# A minibinder for a Bradyrhizobium short subunit dehydrogenase

Our target was a short subunit dehydrogenase from Bradyrhizobium.

Target sequence: MVARGWGRIIFISTSLDTMLDPGHVMYGMTKASGEAFIAALAASLRSTGVTANVLLPGGPIATRMAAEMGDPKALLQPEIMAAPITWLASDASSDVTGRRFIAAKWNTALPPAQAAQAASSPAAWAGYGDTSIKPL

Starting binder: MSEEKKEFVKSAMNAMMEAYKNAGGDIRKARESLVKVAKSILEEAKKRGFDILEVVAATLDAMQRQQ

Structure prediction before any mutation:
């Protein structure tokens, strides 16, 4: 990637509620670390033609097992990931790095650049300001 | 991977895990600590001539295998 001056790094993550769930400490730790590495890679790879971004579904994804266990209408369809992955992997996203995208917020009726802007925030949760996470 | 690189990855994994645990569920502290540690890992990997993409992938893989 760097040797060629082009590359796309997409880290698949999860919601902050899941990431910080005390019942899933090892899963949350790995996902939080991955997002932190993406923020660091984006900074280190700036101007190389390589971008690094985070993508998450925004809710539970419908699979055969998940649909059998719950209400299928409440589950996100796996194909919601396709449009953001395709755009983030394309030349059109060459200036987009260090961002966190929520696939469920990606409105495919919009031009892709507008959908991306609406579905994204800075990586590593910069938008979670001064409030502490409330204990359960 | 070379033995030196394997030891580097193990140290990187431990540093990330420690930073996460020390944050105690505070997202702001976790963000600051994890990003700082991640940047330090990339800088040290560069100094040693390691491919930073390989190091990140190997470190995350090692963390995932820790159960």

All structures and binding effects here were predicted by computation, not observed in experiments.

## Around target M29 and F37

We began with M17I+A38M+L60Y. Binder M17 lay against target M29, A38 against target A36 and F37, and L60 against target F11, S33, G34 and F37. The variant was predicted to be a far poorer binder than the starting design, our current lead. It could not be placed reliably, though crowding at the small A38 site was one possibility.

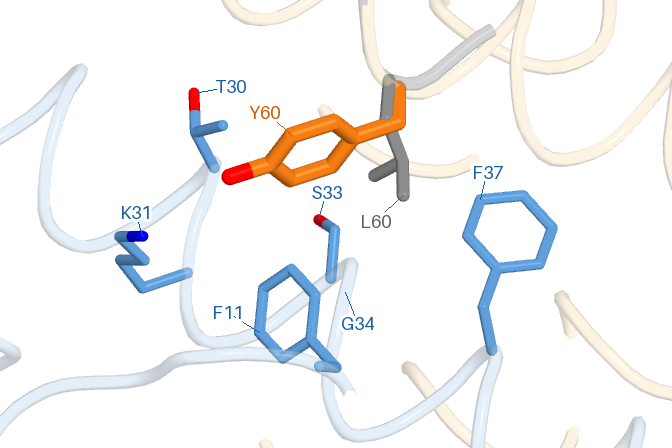
L60Y near target F11, S33, G34 and F37, with the old side chain gray, the new one orange and target residues blue. The close-ups each come from a single predicted structure, whose polar contacts are dashed; the discussion ignores those that don't recur across predictions.

In R31N+V35I+M63Y, the original residues touched target A124–A126, A36, and M29 and S33, respectively. Between this variant and the lead, the predictions favored the lead. Y63 hydrogen-bonded to target S33 and N31 to the backbone of target A124, but binder R28 lost its backbone bond to target G129, perhaps offsetting those gains.

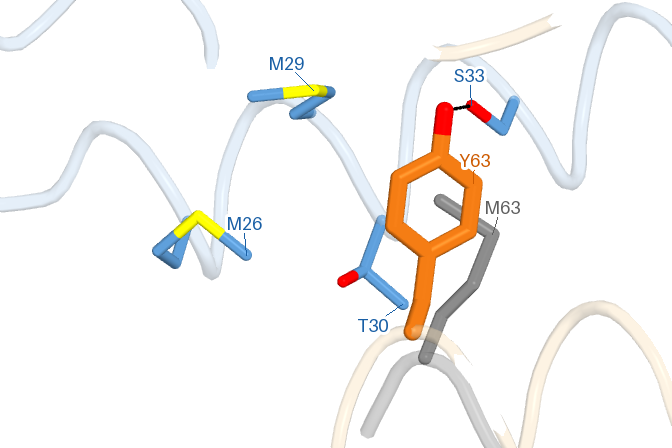
M63Y beside target M29 and S33.

Next came M17K+Y20F+R31M+T59I. Binder M17 met target M29, R31 target A124–A126, and T59 target F37. Y20 covered target G28, M29 and A32 and hydrogen-bonded to the backbone of target M19. This yielded a modelled grip about as firm as the lead's, so the lead stayed. M31 shifted to target A32 and E35, while F20 kept the packing without the bond, suggesting that the hydroxyl was dispensable.

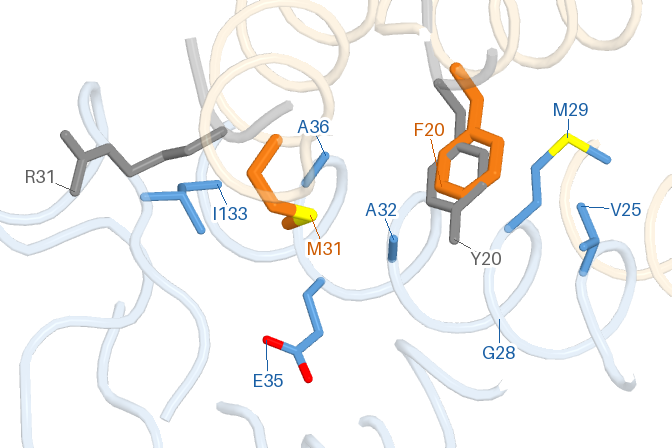
Y20F and R31M near target G28, M29, A32 and E35.

K21R+A38V+Q64G changed residues that touched target M29, touched target A36 and F37, and grazed target T30, respectively. The variant seemed, by prediction, to bind less strongly than the lead. No dependable pose emerged to explain why, although valine and glycine both suit helices poorly.

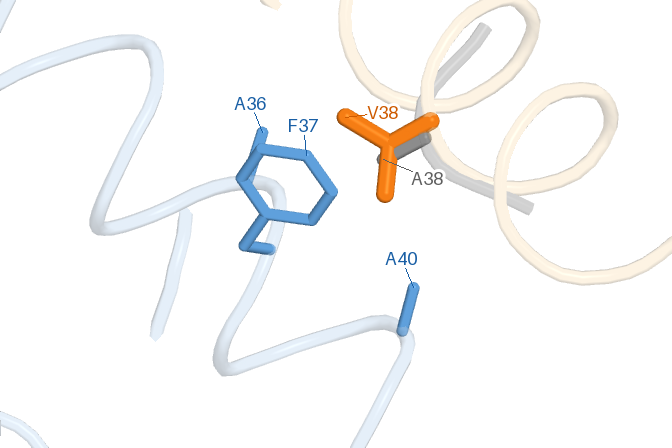
A38V facing target A36, F37 and A40.

M16L+Y20K+K46F replaced a methionine on target S33 and F37, the ring over target G28, M29 and A32, and a lysine hydrogen-bonded to target S44. The computed interaction was undermined. L16 kept only target F37, K20 only target M29, and F46 found no lasting partner. Thinner packing and the lost bond probably both mattered.

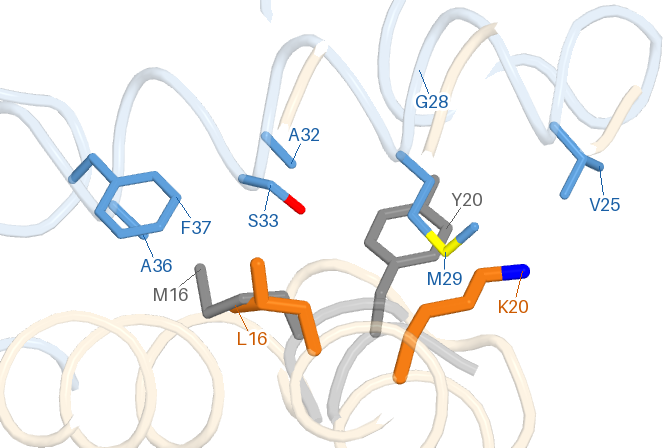
Y20K and M16L along target G28, M29, A32, S33 and F37.

## The binder's loop and its neighbors

Y20F+G25L+L53I revisited that tyrosine, along with a loop glycine lacking any regular contact and a leucine touching target M1, I9 and L41. It was predicted to be a better binder and became the current lead. L25 reached target L20 and P22, while I53 traded target L41 for L45. The new hydrophobic contact from the loop was a plausible cause, though untested alone.

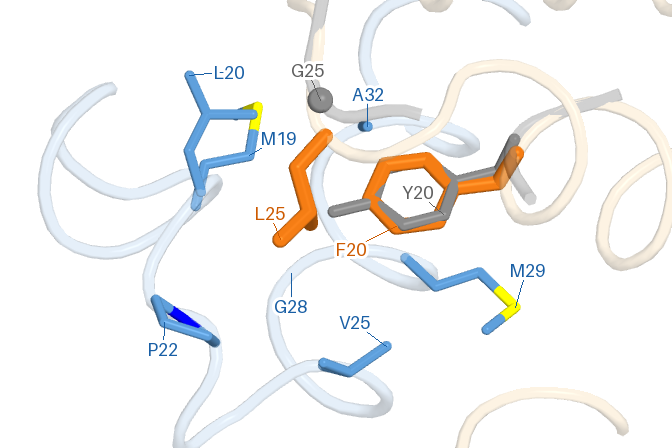
Y20F and G25L near target L20, P22, G28, M29 and A32.

In M17F+R28I+V35I+L60P, binder M17 had touched target M29 and V35 target A36. R28 only brushed target Y128 and T131 in this lead, and L60 sat on target F11, S33, G34 and F37. Of the two designs, the lead was the better predicted binder by far. The other replacements added contacts, but P60 hardly reached the target, and proline probably distorted helix 3.

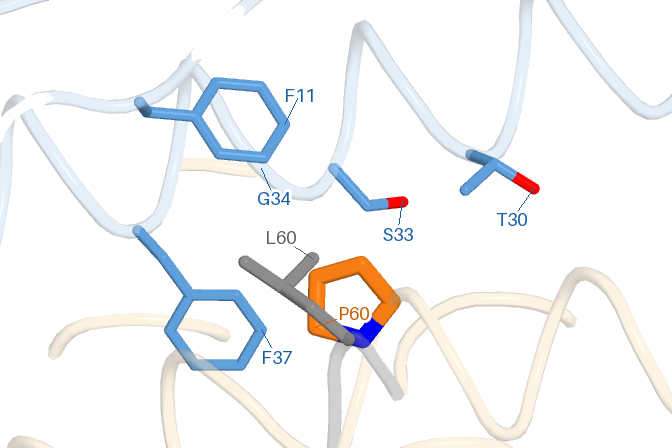
L60P opposite target F11, S33, G34 and F37.

F20Q+L34E+V56L+Q67D changed the ring on target G28, M29 and A32, a leucine on target A32, a valine on target F37 and L41, and a glutamine that touched target M26 and bonded to target T30. The expected grip was much weaker than the lead's. No reliable complex was found, but polar groups likely suited the nonpolar surface around target A32 poorly.

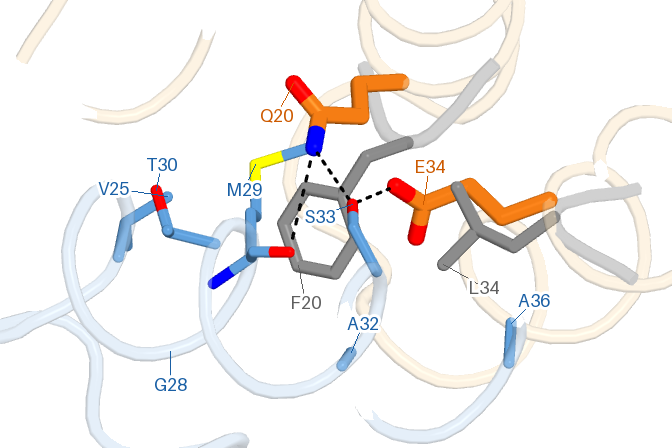
F20Q and L34E around target M29, A32 and A36.

In K21M+A30M, the lysine had rested on target M29 and the alanine had scarcely reached target W125. This variant appeared in the calculations to bind more strongly, and took over as lead. M21 met target V25, and M30 spanned target L20 and W125, plausibly filling space that alanine had left open. Binder R28 and R31 both gained salt bridges to target D130.

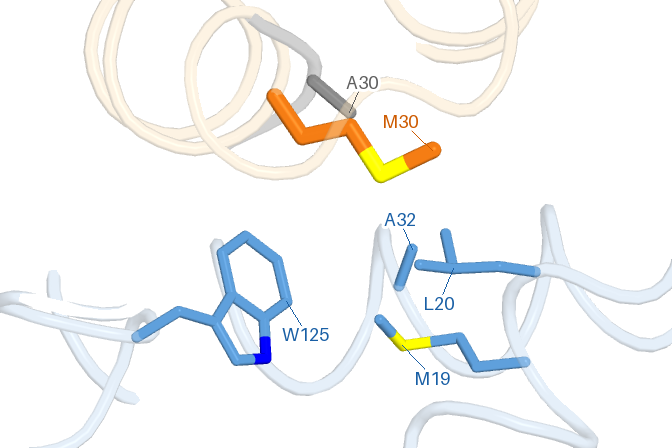
A30M near target L20 and W125.

## Along target A32 to S44

K39E+L42Y altered a lysine on target A40 and a leucine on target F37, A40 and L41. The predicted interaction was badly undermined. E39 still touched target A40, but Y42 lay toward target L41 and S44, and binder K46 lost its bond to that serine. The ring may have been too bulky here.

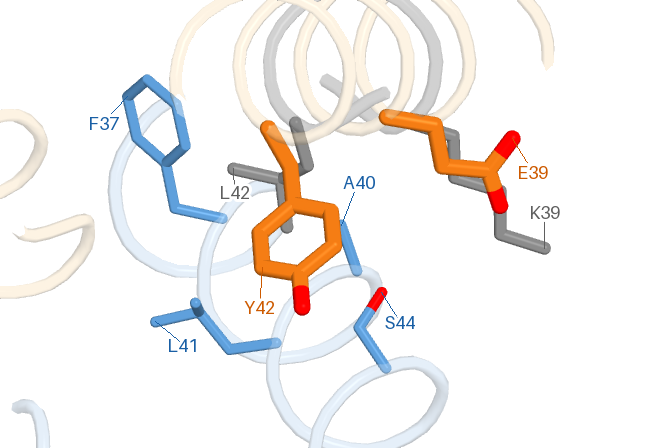
L42Y and K39E beside target F37, A40, L41 and S44.

K39Y+I41L+L42V+A62E changed those same two residues, plus an isoleucine on target F37 and an alanine with no consistent contact. It was predicted to outbind the lead and replaced it. Y39 covered target A39, A40 and A43 and bonded to the backbone of target A39. Binder L41 and V42 kept hold of target F37, while E62 stayed unengaged. The ring's broad cover of small alanines may have helped, though all four replacements arrived together.

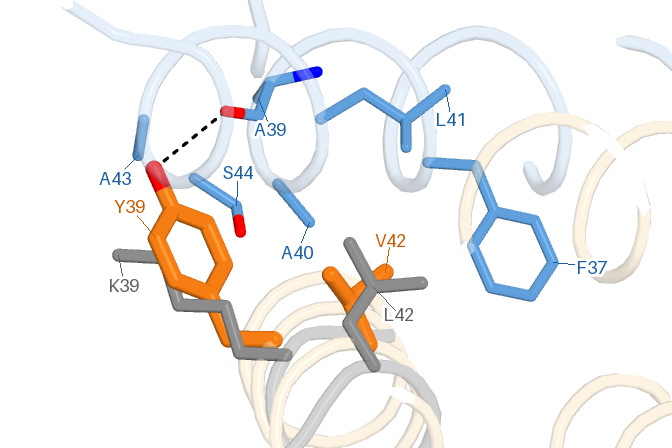
L42V and K39Y near target F37, A39, A40 and A43.

In L34E+L41M, the binder's leucines had touched target A32 and A36, and target F37, respectively. The better predicted binder of the two was the lead. Both new side chains only skimmed the target, and a carboxylate was probably a poor match for the alanine methyl groups.

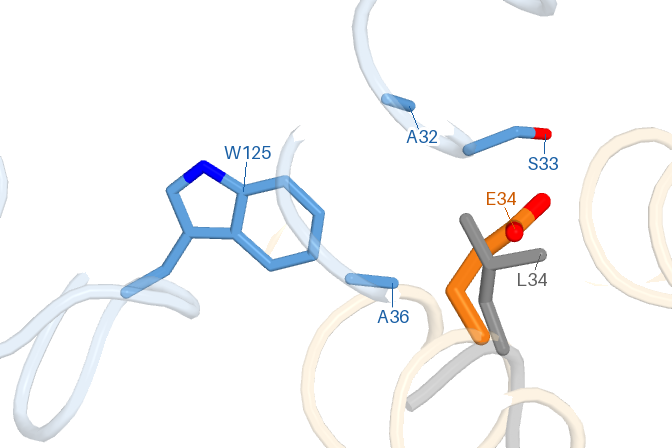
L34E facing target A32, S33 and A36.

L41Q+L60Y replaced that leucine on target F37 and the one on target F11, S33, G34 and F37. It yielded roughly the same modelled grip, and the lead was kept. Q41 made little contact, while Y60 met target F11, T30 and G34. Tyrosine could apparently fit here, so it was unlikely to explain the first variant's result alone.

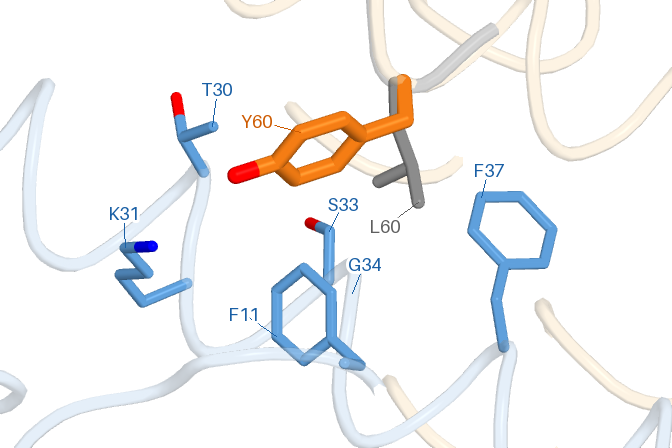
L60Y near target F11, T30, G34 and F37.

## The flanks of the interface

In L25V+R28M+I52Y, binder L25 had touched target L20 and P22, and I52 target L41 and L45. R28 had bonded to the backbone of target G129 and paired with target D130. The variant seemed, in the model, to bind far less strongly than the lead. Y52 added target S44, but V25 fell short of its partners and both salt bridges to target D130 vanished, losses that probably dominated.

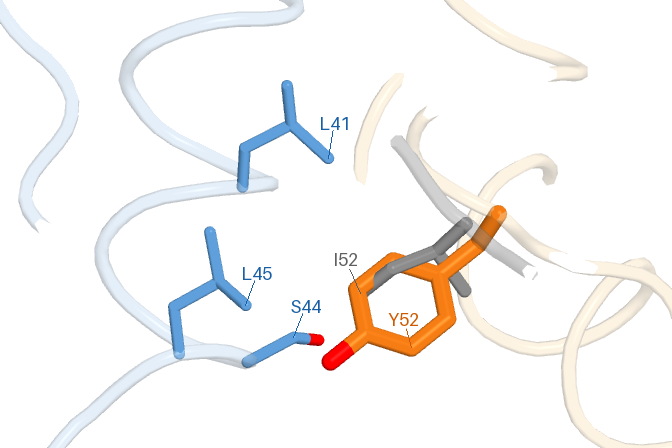
I52Y beside target L41, S44 and L45.

M17I+L25F+I27L+L34I changed residues lying, in order, on target M29; L20 and P22; L16, W125 and Y128; and A32 and A36. The computed interaction was weakened. F25, L27 and I34 all gained neighbors, so their contacts did not explain the result, although binder R31 lost its backbone bond to target W125.

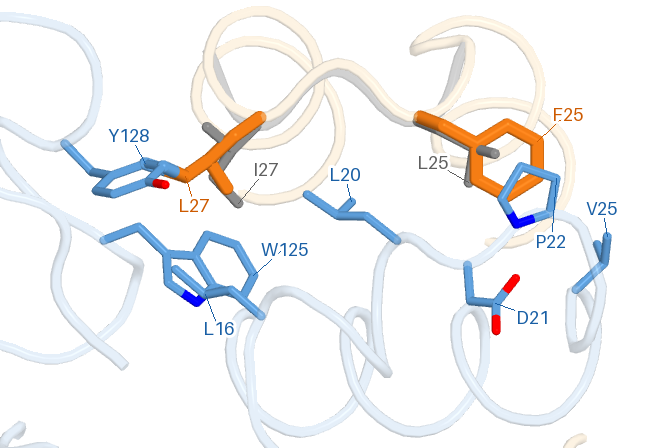
I27L and L25F near target L16, L20, P22, W125 and Y128.

R31W+L34N+L41M replaced an arginine bonded to target D130 and to the backbone of target W125 and Y128, plus the leucines on target A32 and A36 and on target F37. It was predicted to be a much poorer binder than the lead. W31 touched a wide area, including target L16, M19 and Y128, but N34 and M41 made only glancing contact. Bulk apparently could not repay the lost polar bonds and packing.

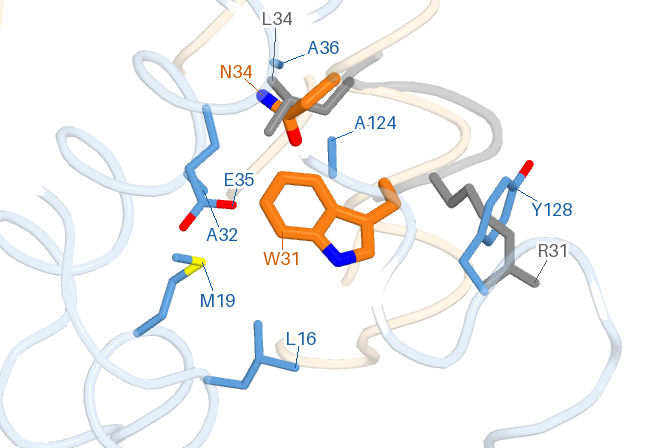
R31W and L34N near target L16, M19, A32, A36 and Y128.

In F20H+V35Y+I52T, binder F20 had covered target G28, M29 and A32, V35 target A36, A124 and W125, and I52 target L41 and L45. The lead was the better predicted binder by a wide margin. H20 kept only target M29, Y35 met target A39 and A124, and T52 was nearly out of reach. Hydrophobic fit had probably suffered on all three helices.

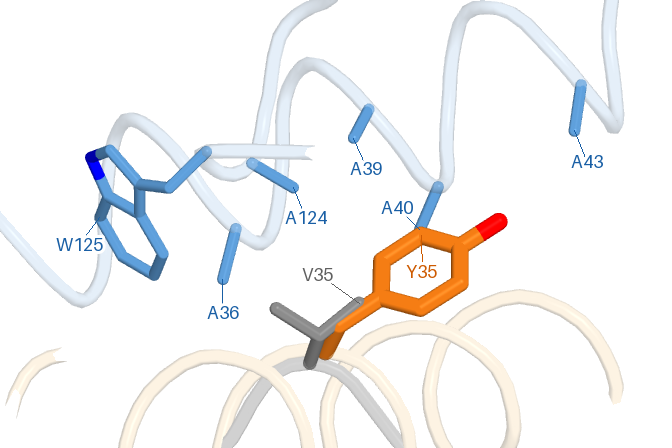
V35Y near target A36, A39, A124 and W125.

L25E+Q64N changed the loop leucine on target L20 and P22 and a glutamine that grazed target T30. The expected grip was far looser than the lead's. N64 remained marginal, E25 lost target L20, and binder R28 lost its salt bridge. A charge on this nonpolar patch was the likelier cause.

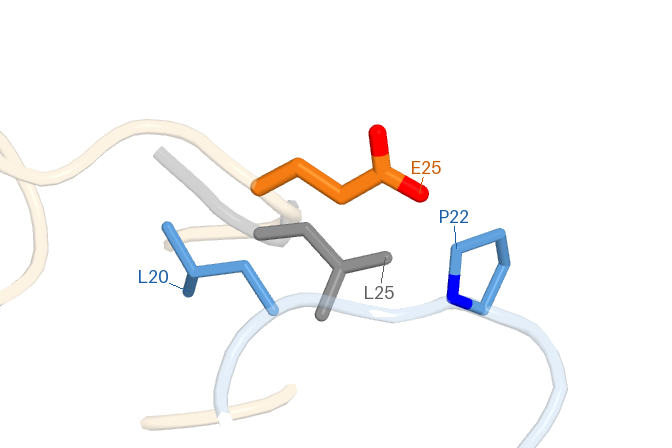
L25E beside target L20 and P22.

In L34E+A38S+L41I+I53M, the old residues had touched, in order, target A32 and A36; A36 and F37; F37; and M1, I9 and L45. The variant seemed, by prediction, to bind less strongly than the lead. I41 and M53 kept their partners, E34 bonded to target S33, and S38 bonded to the backbone of target A36. These bonds probably did not cover the cost of burying polar groups and losing the leucine's packing.

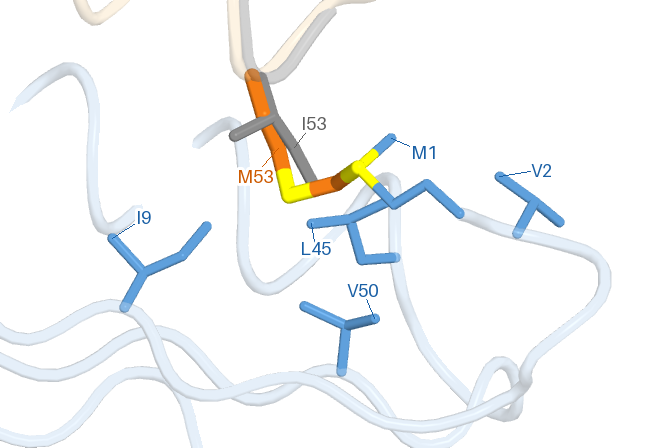
I53M near target M1, I9 and L45.

## The interface as a whole

The best design combined Y20F+G25L+L53I, K21M+A30M and K39Y+I41L+L42V+A62E, and was predicted to bind far better than the start.

Final binder: MSEEKKEFVKSAMNAMMEAFMNAGLDIRKMRESLVKVAYSLVEEAKKRGFDIIEVVAATLDEMQRQQ

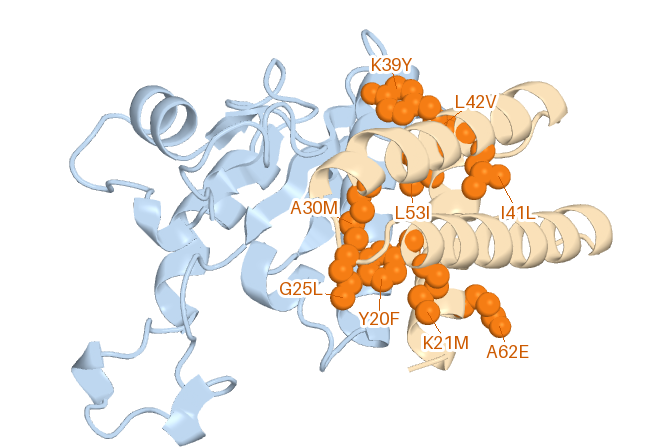
The final complex, with the target pale blue, the binder pale orange and side chains that differ from the start as orange spheres.

Although no replacement was tested alone, the predictions favor a largely hydrophobic face along the target's helix from G28 to L45. On the binder, that means phenylalanine or tyrosine at 20, leucine at 34, alanine at 38, and aliphatic residues at 35, 42, 52, 53 and 56, with leucine or tyrosine at 60.

At the flanks, they favor binder L25, I27 and M30 against the patch formed by target L20, P22 and W125, and binder Y39 over the target's alanines. They also favor keeping binder R28 and R31 for target D130 and the nearby backbone, and binder K46 for target S44.

The modelled results argue against charge at binder positions 20, 25 and 34, larger residues at 38, rings at 35 and 42, and proline within helix 3. Extra contacts alone did not ensure stronger predicted binding.